# A minibinder against a periplasmic heavy metal sensor

The surface covered by this binder is helical and draws mainly on two stretches far apart in the target's sequence, each mixing nonpolar and charged side chains. The target is a periplasmic heavy metal sensor from Bacteroidota, possibly one domain of it. The binder has 64 residues, forming two helices joined by a loop.

Target sequence: MKYLFIALIAVSSLTSVGQKHDKHDGKHTSEMHERLQTAHVGFITNELSLTEAEAQAFWPVYNAHKADKKALMGTHDMKSMHKNQQSMDKLSEKEALVLLEKMTAHRSAVTSLEQSYQSKYLAVLPANKVLMLHHAEMQFKQRVMERFKRGHEARTKKANHGKRSKDSRHPGMAREQ

Starting binder: MTKLEKLKARKESLESELEDFLEAAEAVADGNAPPPSGNSDFSMDEVEAKFDLLIEIMEEIEKQ

Co-folded model of the target and the binder:
């Protein structure tokens, strides 16, 4: 009960912070993020058949897990983005060694984080539902990407066909003319 | 292109990509998407990073 209220307050606080950014478009971005979270939560809840008690205990752990993953990825992301803007063949030996050590340390930290959260999930869910969580995450990702790719390819193909038809021109290069 | 024009173009492209992800995610959650037929290199952590990138781009646009 207390953790459910804390999670709800945290969500409300995030929404309030988004309100301070509303002057610049933050409302639209926040709404998009909430839509994704709602779809994801709905999918996981259904796939795991979470009881009310299980859901109350599970979601605070899940949200903490995502926050810790985000914090870990944010640190690595900054270094990776800077590296990706530079040619690797222009790095000094010292710079390259530092990046290699950071890459290895990051991979180790990710593994440790996942092991820690597996223990936390097992404290609030039976082991079979923890396994189902991993499967549901994979299924959500795969199904969303499959649909996204098909929709994106169709939209891109239509747009490119329109441009190519303009260059090859249905009226200008078309056999009907 | 100016720095501001490049940032606005990045913002619009990222917003459009995220909207397509949202529509796909909602369809999957509603049971309106077929089972996957192939490999996926998609990651939900990458989508969350794209939201963070969008916020960073908007903050940089405001500085211009």
């Amino acid at each position: 009960m207390k953790y459910l209220f804390i999670a709800l307050i945290a969500v409300s606080s995030l929404t309030s912070v988004g309100q301070k950014h509303d002057k610049h478009d933050g409302k639209h971005t926040s709404e998009m993020h909430e839509r994704l979270q709602t779809a994801h939560v709905g999918f996981i809840t259904n796939e795991l058949s979470l009881t009310e008690a299980e859901a109350q205990a599970f979601w605070p752990v899940y949200n903490a897990h995502k926050a810790d993953k985000k914090a870990l990825m944010g640190t690595h992301d900054m270094k990776s983005m800077h590296k990706n803007q530079q040619s690797m063949d222009k790095l000094s030996e010292k710079e390259a060694l530092v990046l290699l050590e950071k890459m290895t340390a990051h991979r180790s930290a990710v593994t440790s984080l996942e092991q820690s959260y597996q223990s936390k999930y097992l404290a609030v869910l039976p082991a079979n539902k923890v396994l189902m969580l991993h499967h549901a995450e994979m299924q959500f990702k795969q199904r969303v990407m499959e649909r996204f790719k098909r929709g994106h390819e169709a939209r891109t193909k239509k747009a490119n066909h329109g441009k190519r038809s303009k260059d090859s021109r249905h009226p200008g290069m078309a056999r009907e003319q | 292109m100016t720095k501001l024009e490049k940032l606005k173009a990045r913002k619009e492209s990222l917003e459009s990509e995220l909207e397509d992800f949202l529509e796909a995610a909602e369809a999957v959650a509603d049971g309106n998407a077929p089972p996957p037929s192939g490999n996926s290199d998609f990651s939900m952590d990458e989508v969350e990073a794209k939201f963070d990138l969008l916020i960073e781009i908007m903050e940089e646009i405001e500085k211009q």

All structures and effects on binding are computed rather than measured. Each step makes one or two swaps in the template, the best design so far.

## The first helix and the loop

Step 1 pairs E19V in helix 1 with F42L in the loop. The starting design has no dependable pose, so neither old residue has known contacts. Predicted affinity stays about the same. The variant also fails to settle on the target, and the template is unchanged.

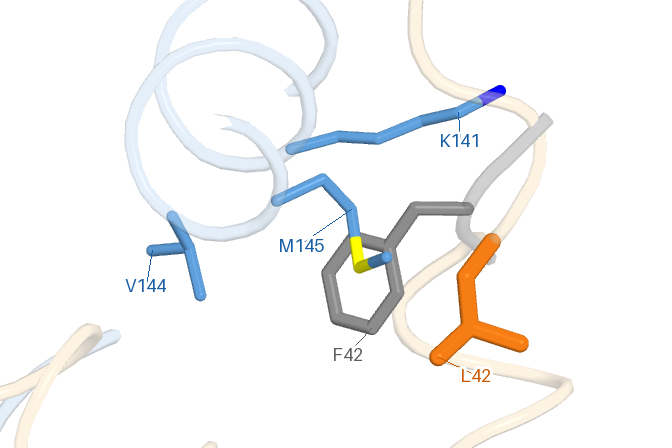
F42L near target Lys141, Val144 and Met145, with the old side chain gray, the new one orange and target residues blue, as in all close-ups. Here and below, any dashes link polar atoms that lie close in one sampled model; the text goes by what most predictions agree on, which may be fewer bonds.

Step 2 makes E15I in helix 1, where the glutamate likewise has no assignable partners. The mutant's predicted binding is enhanced, and it becomes the template. A pose emerges in which Ile15 grazes target Asp25, His28 and Met32. With such light contact, the benefit may come from removing a negative charge near Asp25.

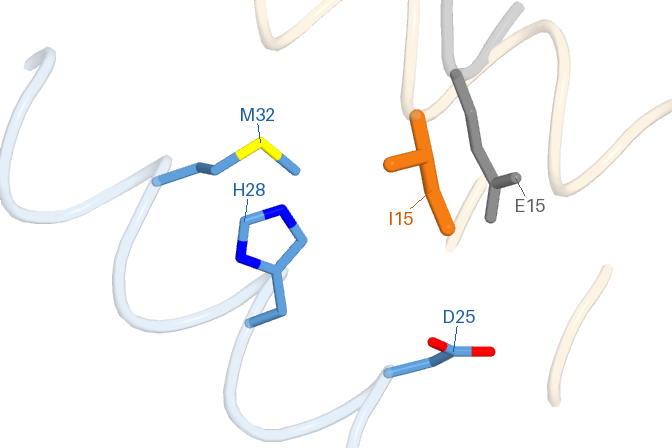
E15I with target Asp25, His28 and Met32.

## The faces opposite target Thr29, Met32 and Phe148

Step 3, L54T, replaces a helix 2 leucine lying against target Thr29. The predicted outcome is essentially no change in affinity, so the template stays. Thr54 only brushes Thr29. Binder Ile15 now packs against target Asp25, while binder Phe21 loses target Met145, shifts that may roughly cancel.

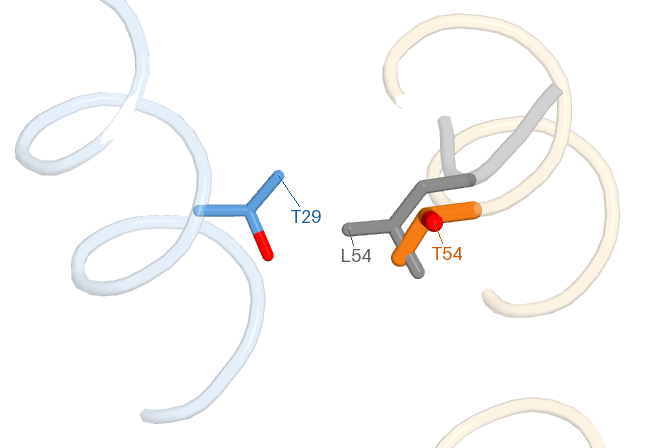
L54T with target Thr29.

Step 4 is E19Q. The binder's Glu19 hydrogen-bonds to target His28 and rests on Met32. Predicted affinity falls below the template's. Glutamine keeps both contacts, which suggests that the charge itself helps. The valine of step 1 cannot test this, since it came with another swap in a design lacking a pose.

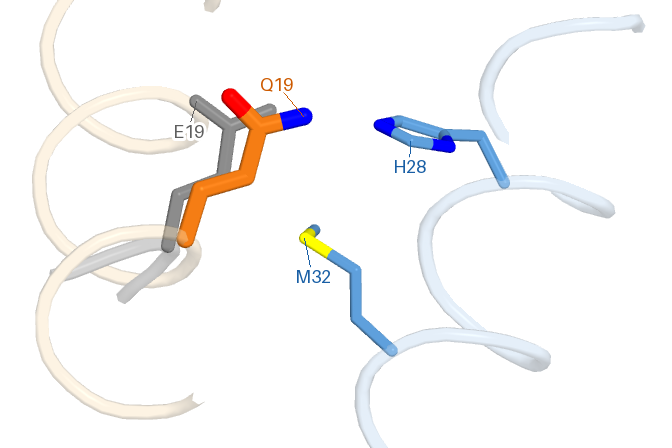
E19Q with target His28 and Met32.

Step 5, A24P, alters a helix 1 alanine nestled against target Val144, Arg147 and Phe148. Modelled binding is sharply diminished, and no reliable pose remains. Proline lacks the backbone NH that a helix needs, and its ring probably also crowds this close contact.

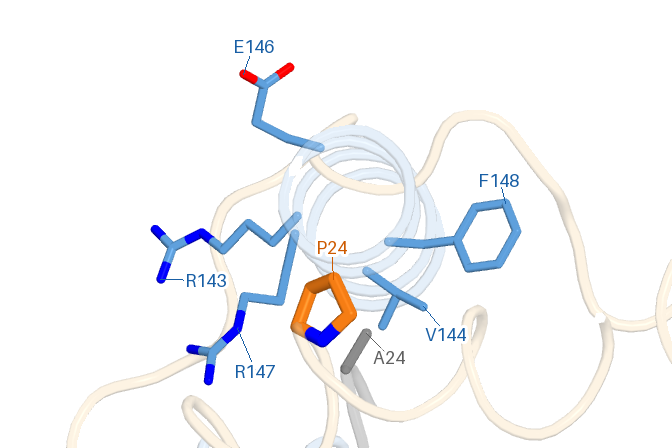
A24P laid onto the earlier pose, with target Val144, Arg147 and Phe148.

Step 6 makes E48Q in helix 2, where the glutamate both packs against and hydrogen-bonds to target His33. The prediction is a loss of affinity. The pose becomes uncertain, hiding what glutamine does, but a carboxylate may again be the better partner for histidine.

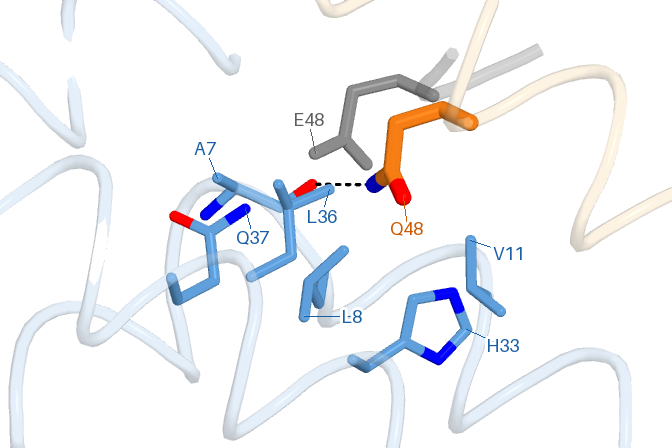
E48Q with target His33, Leu36 and Gln37.

Step 7 is I55L, at a helix 2 isoleucine that just reaches target Leu14. Expected affinity drops relative to the template. Leu55 packs against target Thr29, so the contacts do not explain the decline.

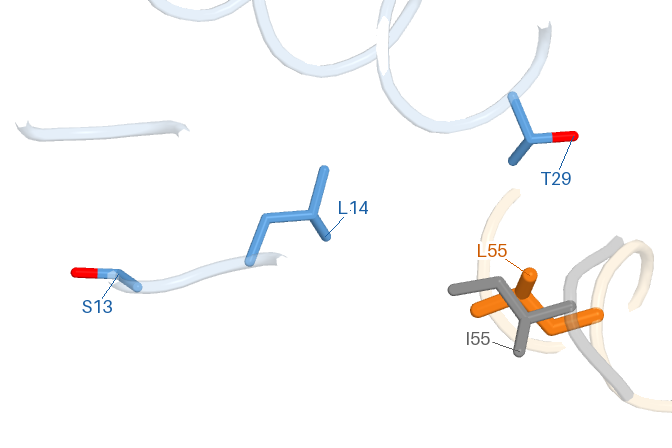
I55L with target Leu14 and Thr29.

## Around target Leu36, Asp25 and Arg155

Step 8, L22F, changes a helix 1 leucine seated among target Met32, Arg35 and Leu36. The mutant is predicted to bind far more weakly, and it has no settled pose. A rigid aromatic ring probably cannot fit the space that leucine fills.

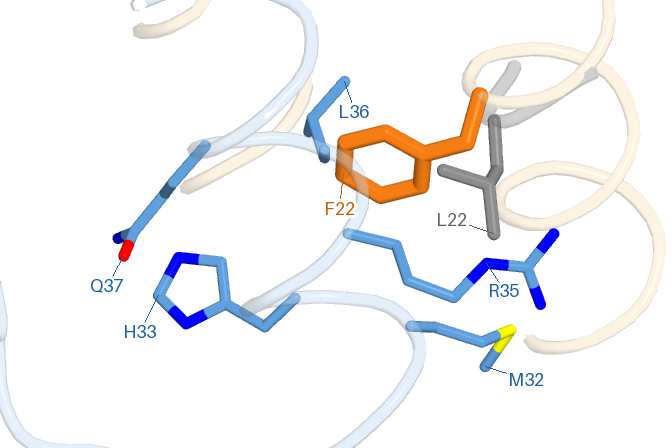
L22F laid onto the earlier pose, with target Met32, Arg35 and Leu36.

Step 9 makes V47L in helix 2, where valine has only glancing contact with target Leu36. The computed outcome is a large loss of affinity. No trustworthy pose survives. So light a contact hardly accounts for this; valine's shape may instead matter to the packing of the binder's own helices.

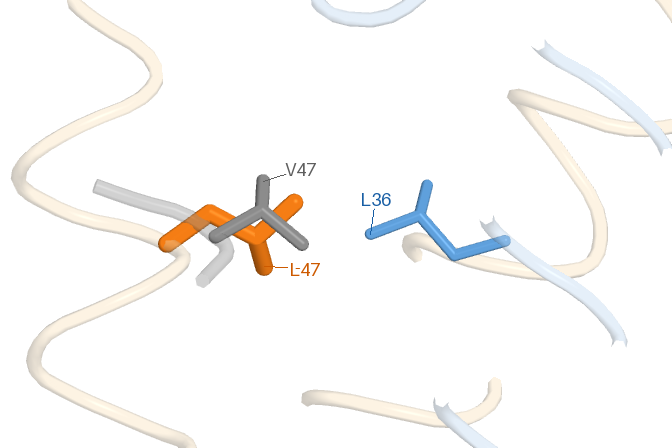
V47L with target Leu36.

Step 10 is K11F. This helix 1 lysine lies against target Asp25 and forms a salt bridge with it. Predicted affinity falls far below the template's, and the binder's placement becomes uncertain. Phenylalanine cannot pair with a carboxylate, so the missing salt bridge is a likely cause.

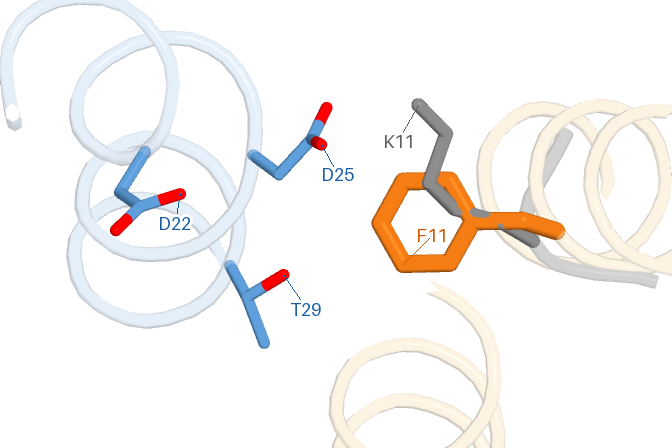
K11F with target Asp22, Asp25 and Thr29.

Step 11 combines I15E with V47I. The binder's Ile15 grazes target Asp25, His28 and Met32, and its Val47 grazes target Leu36. Modelled binding is diminished, with no dependable pose. Reversing step 2 could be enough to explain this, so the effect of Ile47 remains unknown.

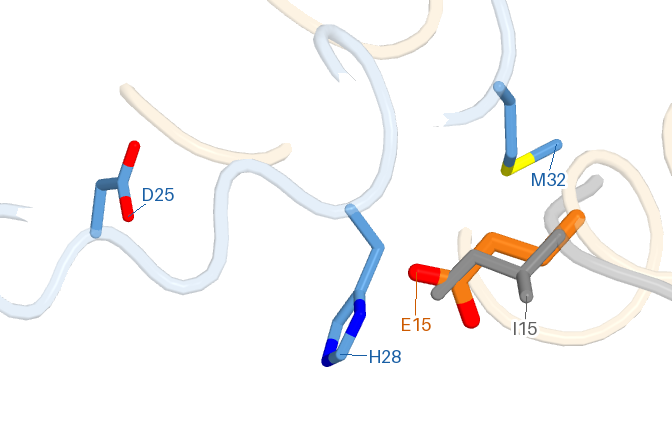
I15E with target Asp25, His28 and Met32.

Step 12, A24M, returns to the alanine against target Val144, Arg147 and Phe148. A large loss of affinity is predicted, and the pose dissolves. Methionine suits helices well, so together with the proline result this points to a shortage of room.

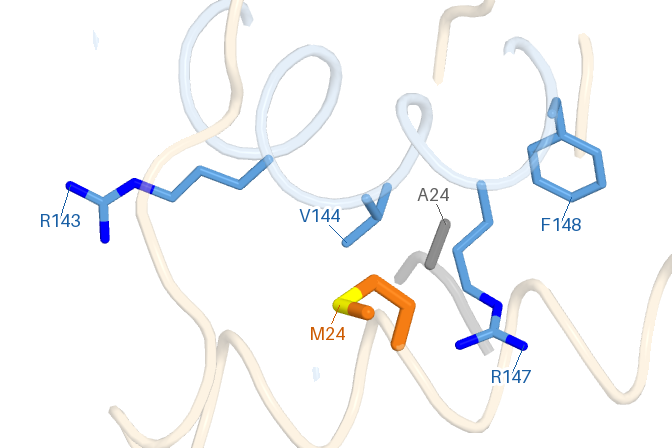
A24M with target Val144, Arg147 and Phe148.

Step 13 makes D20N in helix 1. The aspartate rests on target Phe148 and forms a salt bridge with Arg155. Expected affinity is lower than the template's. Asn20 packs against both residues, and binder Phe21 gains target Val144, but the salt bridge is gone. Charge seems to matter more here than the added packing.

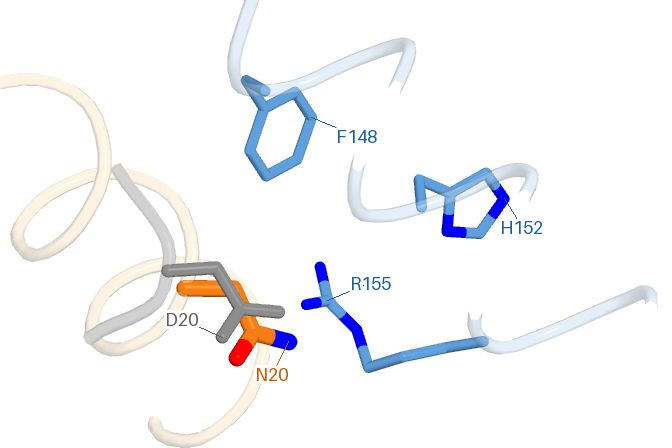
D20N with target Phe148, His152 and Arg155.

Step 14, L22Y, revisits the leucine among target Met32, Arg35 and Leu36. Predicted binding is greatly weakened, with no clear pose. Tyrosine fares like phenylalanine, strengthening the inference that a ring is too bulky here.

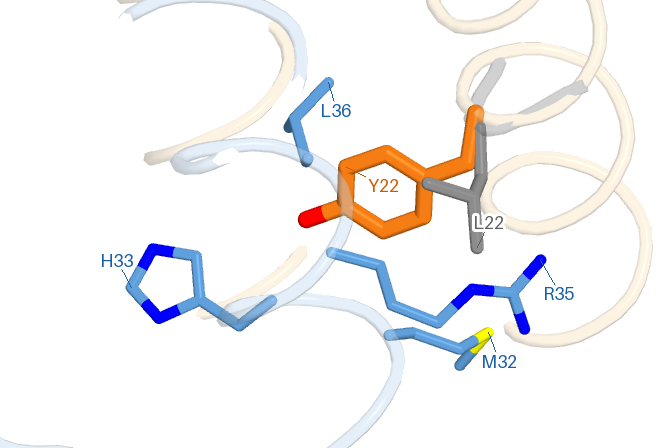
L22Y laid onto the earlier pose, with target Met32, Arg35 and Leu36.

## Near target Arg35, Phe148 and His33

Step 15 is E26L, replacing a helix 1 glutamate that forms a salt bridge with target Arg35. The predicted outcome is a large gain of affinity, and this variant becomes the template. Leu26 only skims Arg35 and Ala39. Elsewhere, binder Glu19 packs against target His28, and the backbone of binder Ala33 hydrogen-bonds to target Arg143. The binder may seat better overall with leucine, while an exposed salt bridge can be worth little in water.

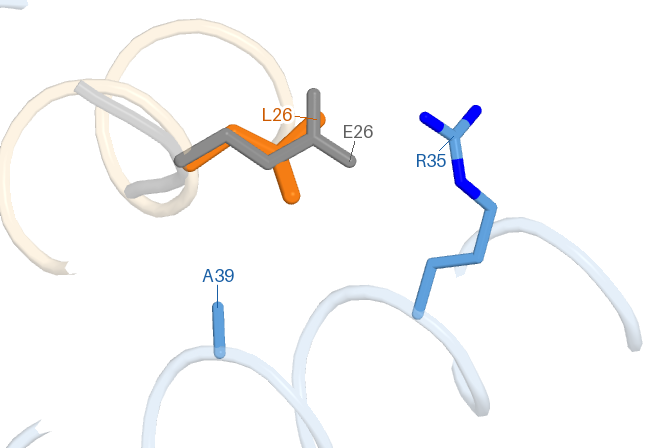
E26L with target Arg35 and Ala39.

Step 16 pairs E17I in helix 1 with I61L in helix 2. Glu17 lies against target Phe148, whereas Ile61 has no lasting target contact. Predicted affinity improves over the template, and both swaps are carried forward. Ile17 keeps the Phe148 contact, and Leu61 stays clear of the target. Binder Phe21 gains target Val144, while binder Met44 loses target Leu36. A nonpolar side chain plausibly suits the aromatic ring better, though neither swap is tested alone.

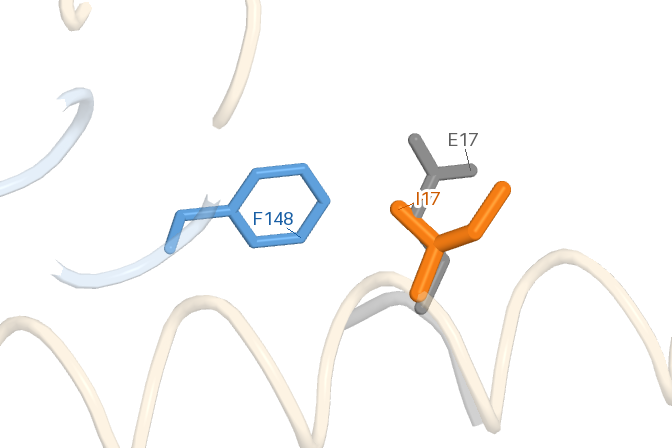
E17I with target Phe148.

Step 17 combines N32Y in the loop with F51Y in helix 2. Asn32 brushes target Arg147, and Phe51 sits against target Thr29, Met32 and His33. Modelled binding is strongly diminished. Tyr32 packs against Arg147 and hydrogen-bonds to target Arg150, while Tyr51 keeps the old partners. Binder Asp20 gains a hydrogen bond to target His152, and binder Met44 regains target Leu36. However, binder Phe21, Pro34 and Phe42 lose target Val144, Arg150 and Lys141, respectively. A displaced loop or a poorly accommodated hydroxyl at position 51 could be responsible; the pair cannot be separated.

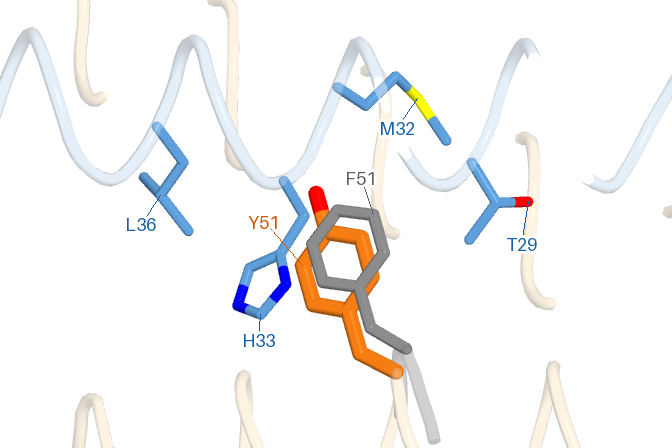
F51Y with target Thr29, Met32, His33 and Leu36.

Step 18, V47A, shortens the valine that grazes target Leu36. The prediction is a large loss of affinity. Ala47 still grazes Leu36, but the surrounding interface rearranges. Binder Phe21 trades target Met145 for Leu36, binder Phe42 trades target Lys141 for Phe148, binder Ser40 gains target Met145, and binder Met44 loses Lys141. Since both leucine and alanine do poorly, valine probably acts as a spacer that positions its neighbors.

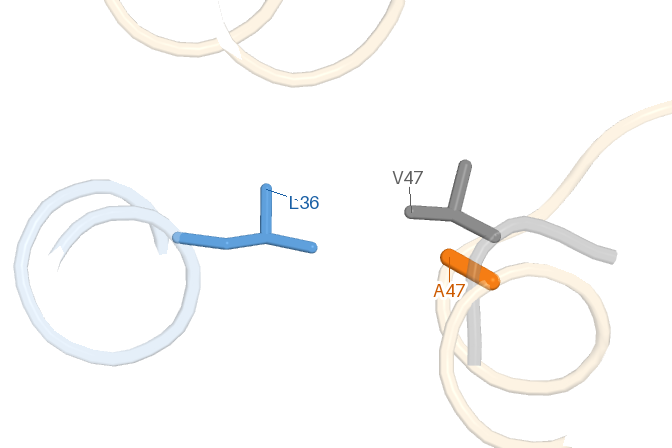
V47A with target Leu36.

## The whole interface

The best design comes from step 16 and carries E15I, E17I, E26L and I61L. It is predicted to bind far better than the start, with a confidently modelled interface.

Final binder: MTKLEKLKARKESLISILEDFLEAALAVADGNAPPPSGNSDFSMDEVEAKFDLLIEIMEELEKQ

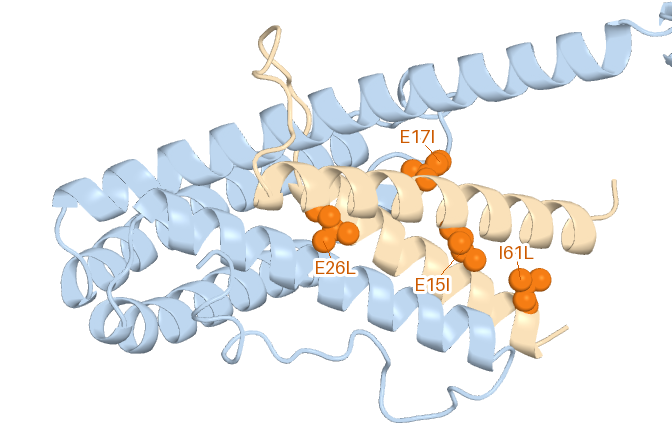
The final complex, with the target pale blue, the binder pale orange and side chains that differ from the start as orange spheres.

The predictions favor a closely fitted nonpolar center: an alanine-sized residue at binder position 24 against target Val144 and Phe148, leucine at 22 against target Met32 and Leu36, and valine at 47. Binder Phe21, Val28, Phe42, Met44 and Phe51 add broad packing, though none is varied alone.

Around that center, they favor particular charges: binder Lys11 for target Asp25, Asp20 for target Arg155, and Glu19 and Glu48 for target His28 and His33. Aliphatic side chains are preferred to glutamate at binder positions 15 and 26, and possibly 17, while position 54 tolerates threonine.

The swaps to avoid, by these predictions, are aromatics at 11 or 22, proline or methionine at 24, leucine or alanine at 47, leucine at 55, tyrosines at 32 and 51 together, and amides in place of the acids at 19, 20 and 48.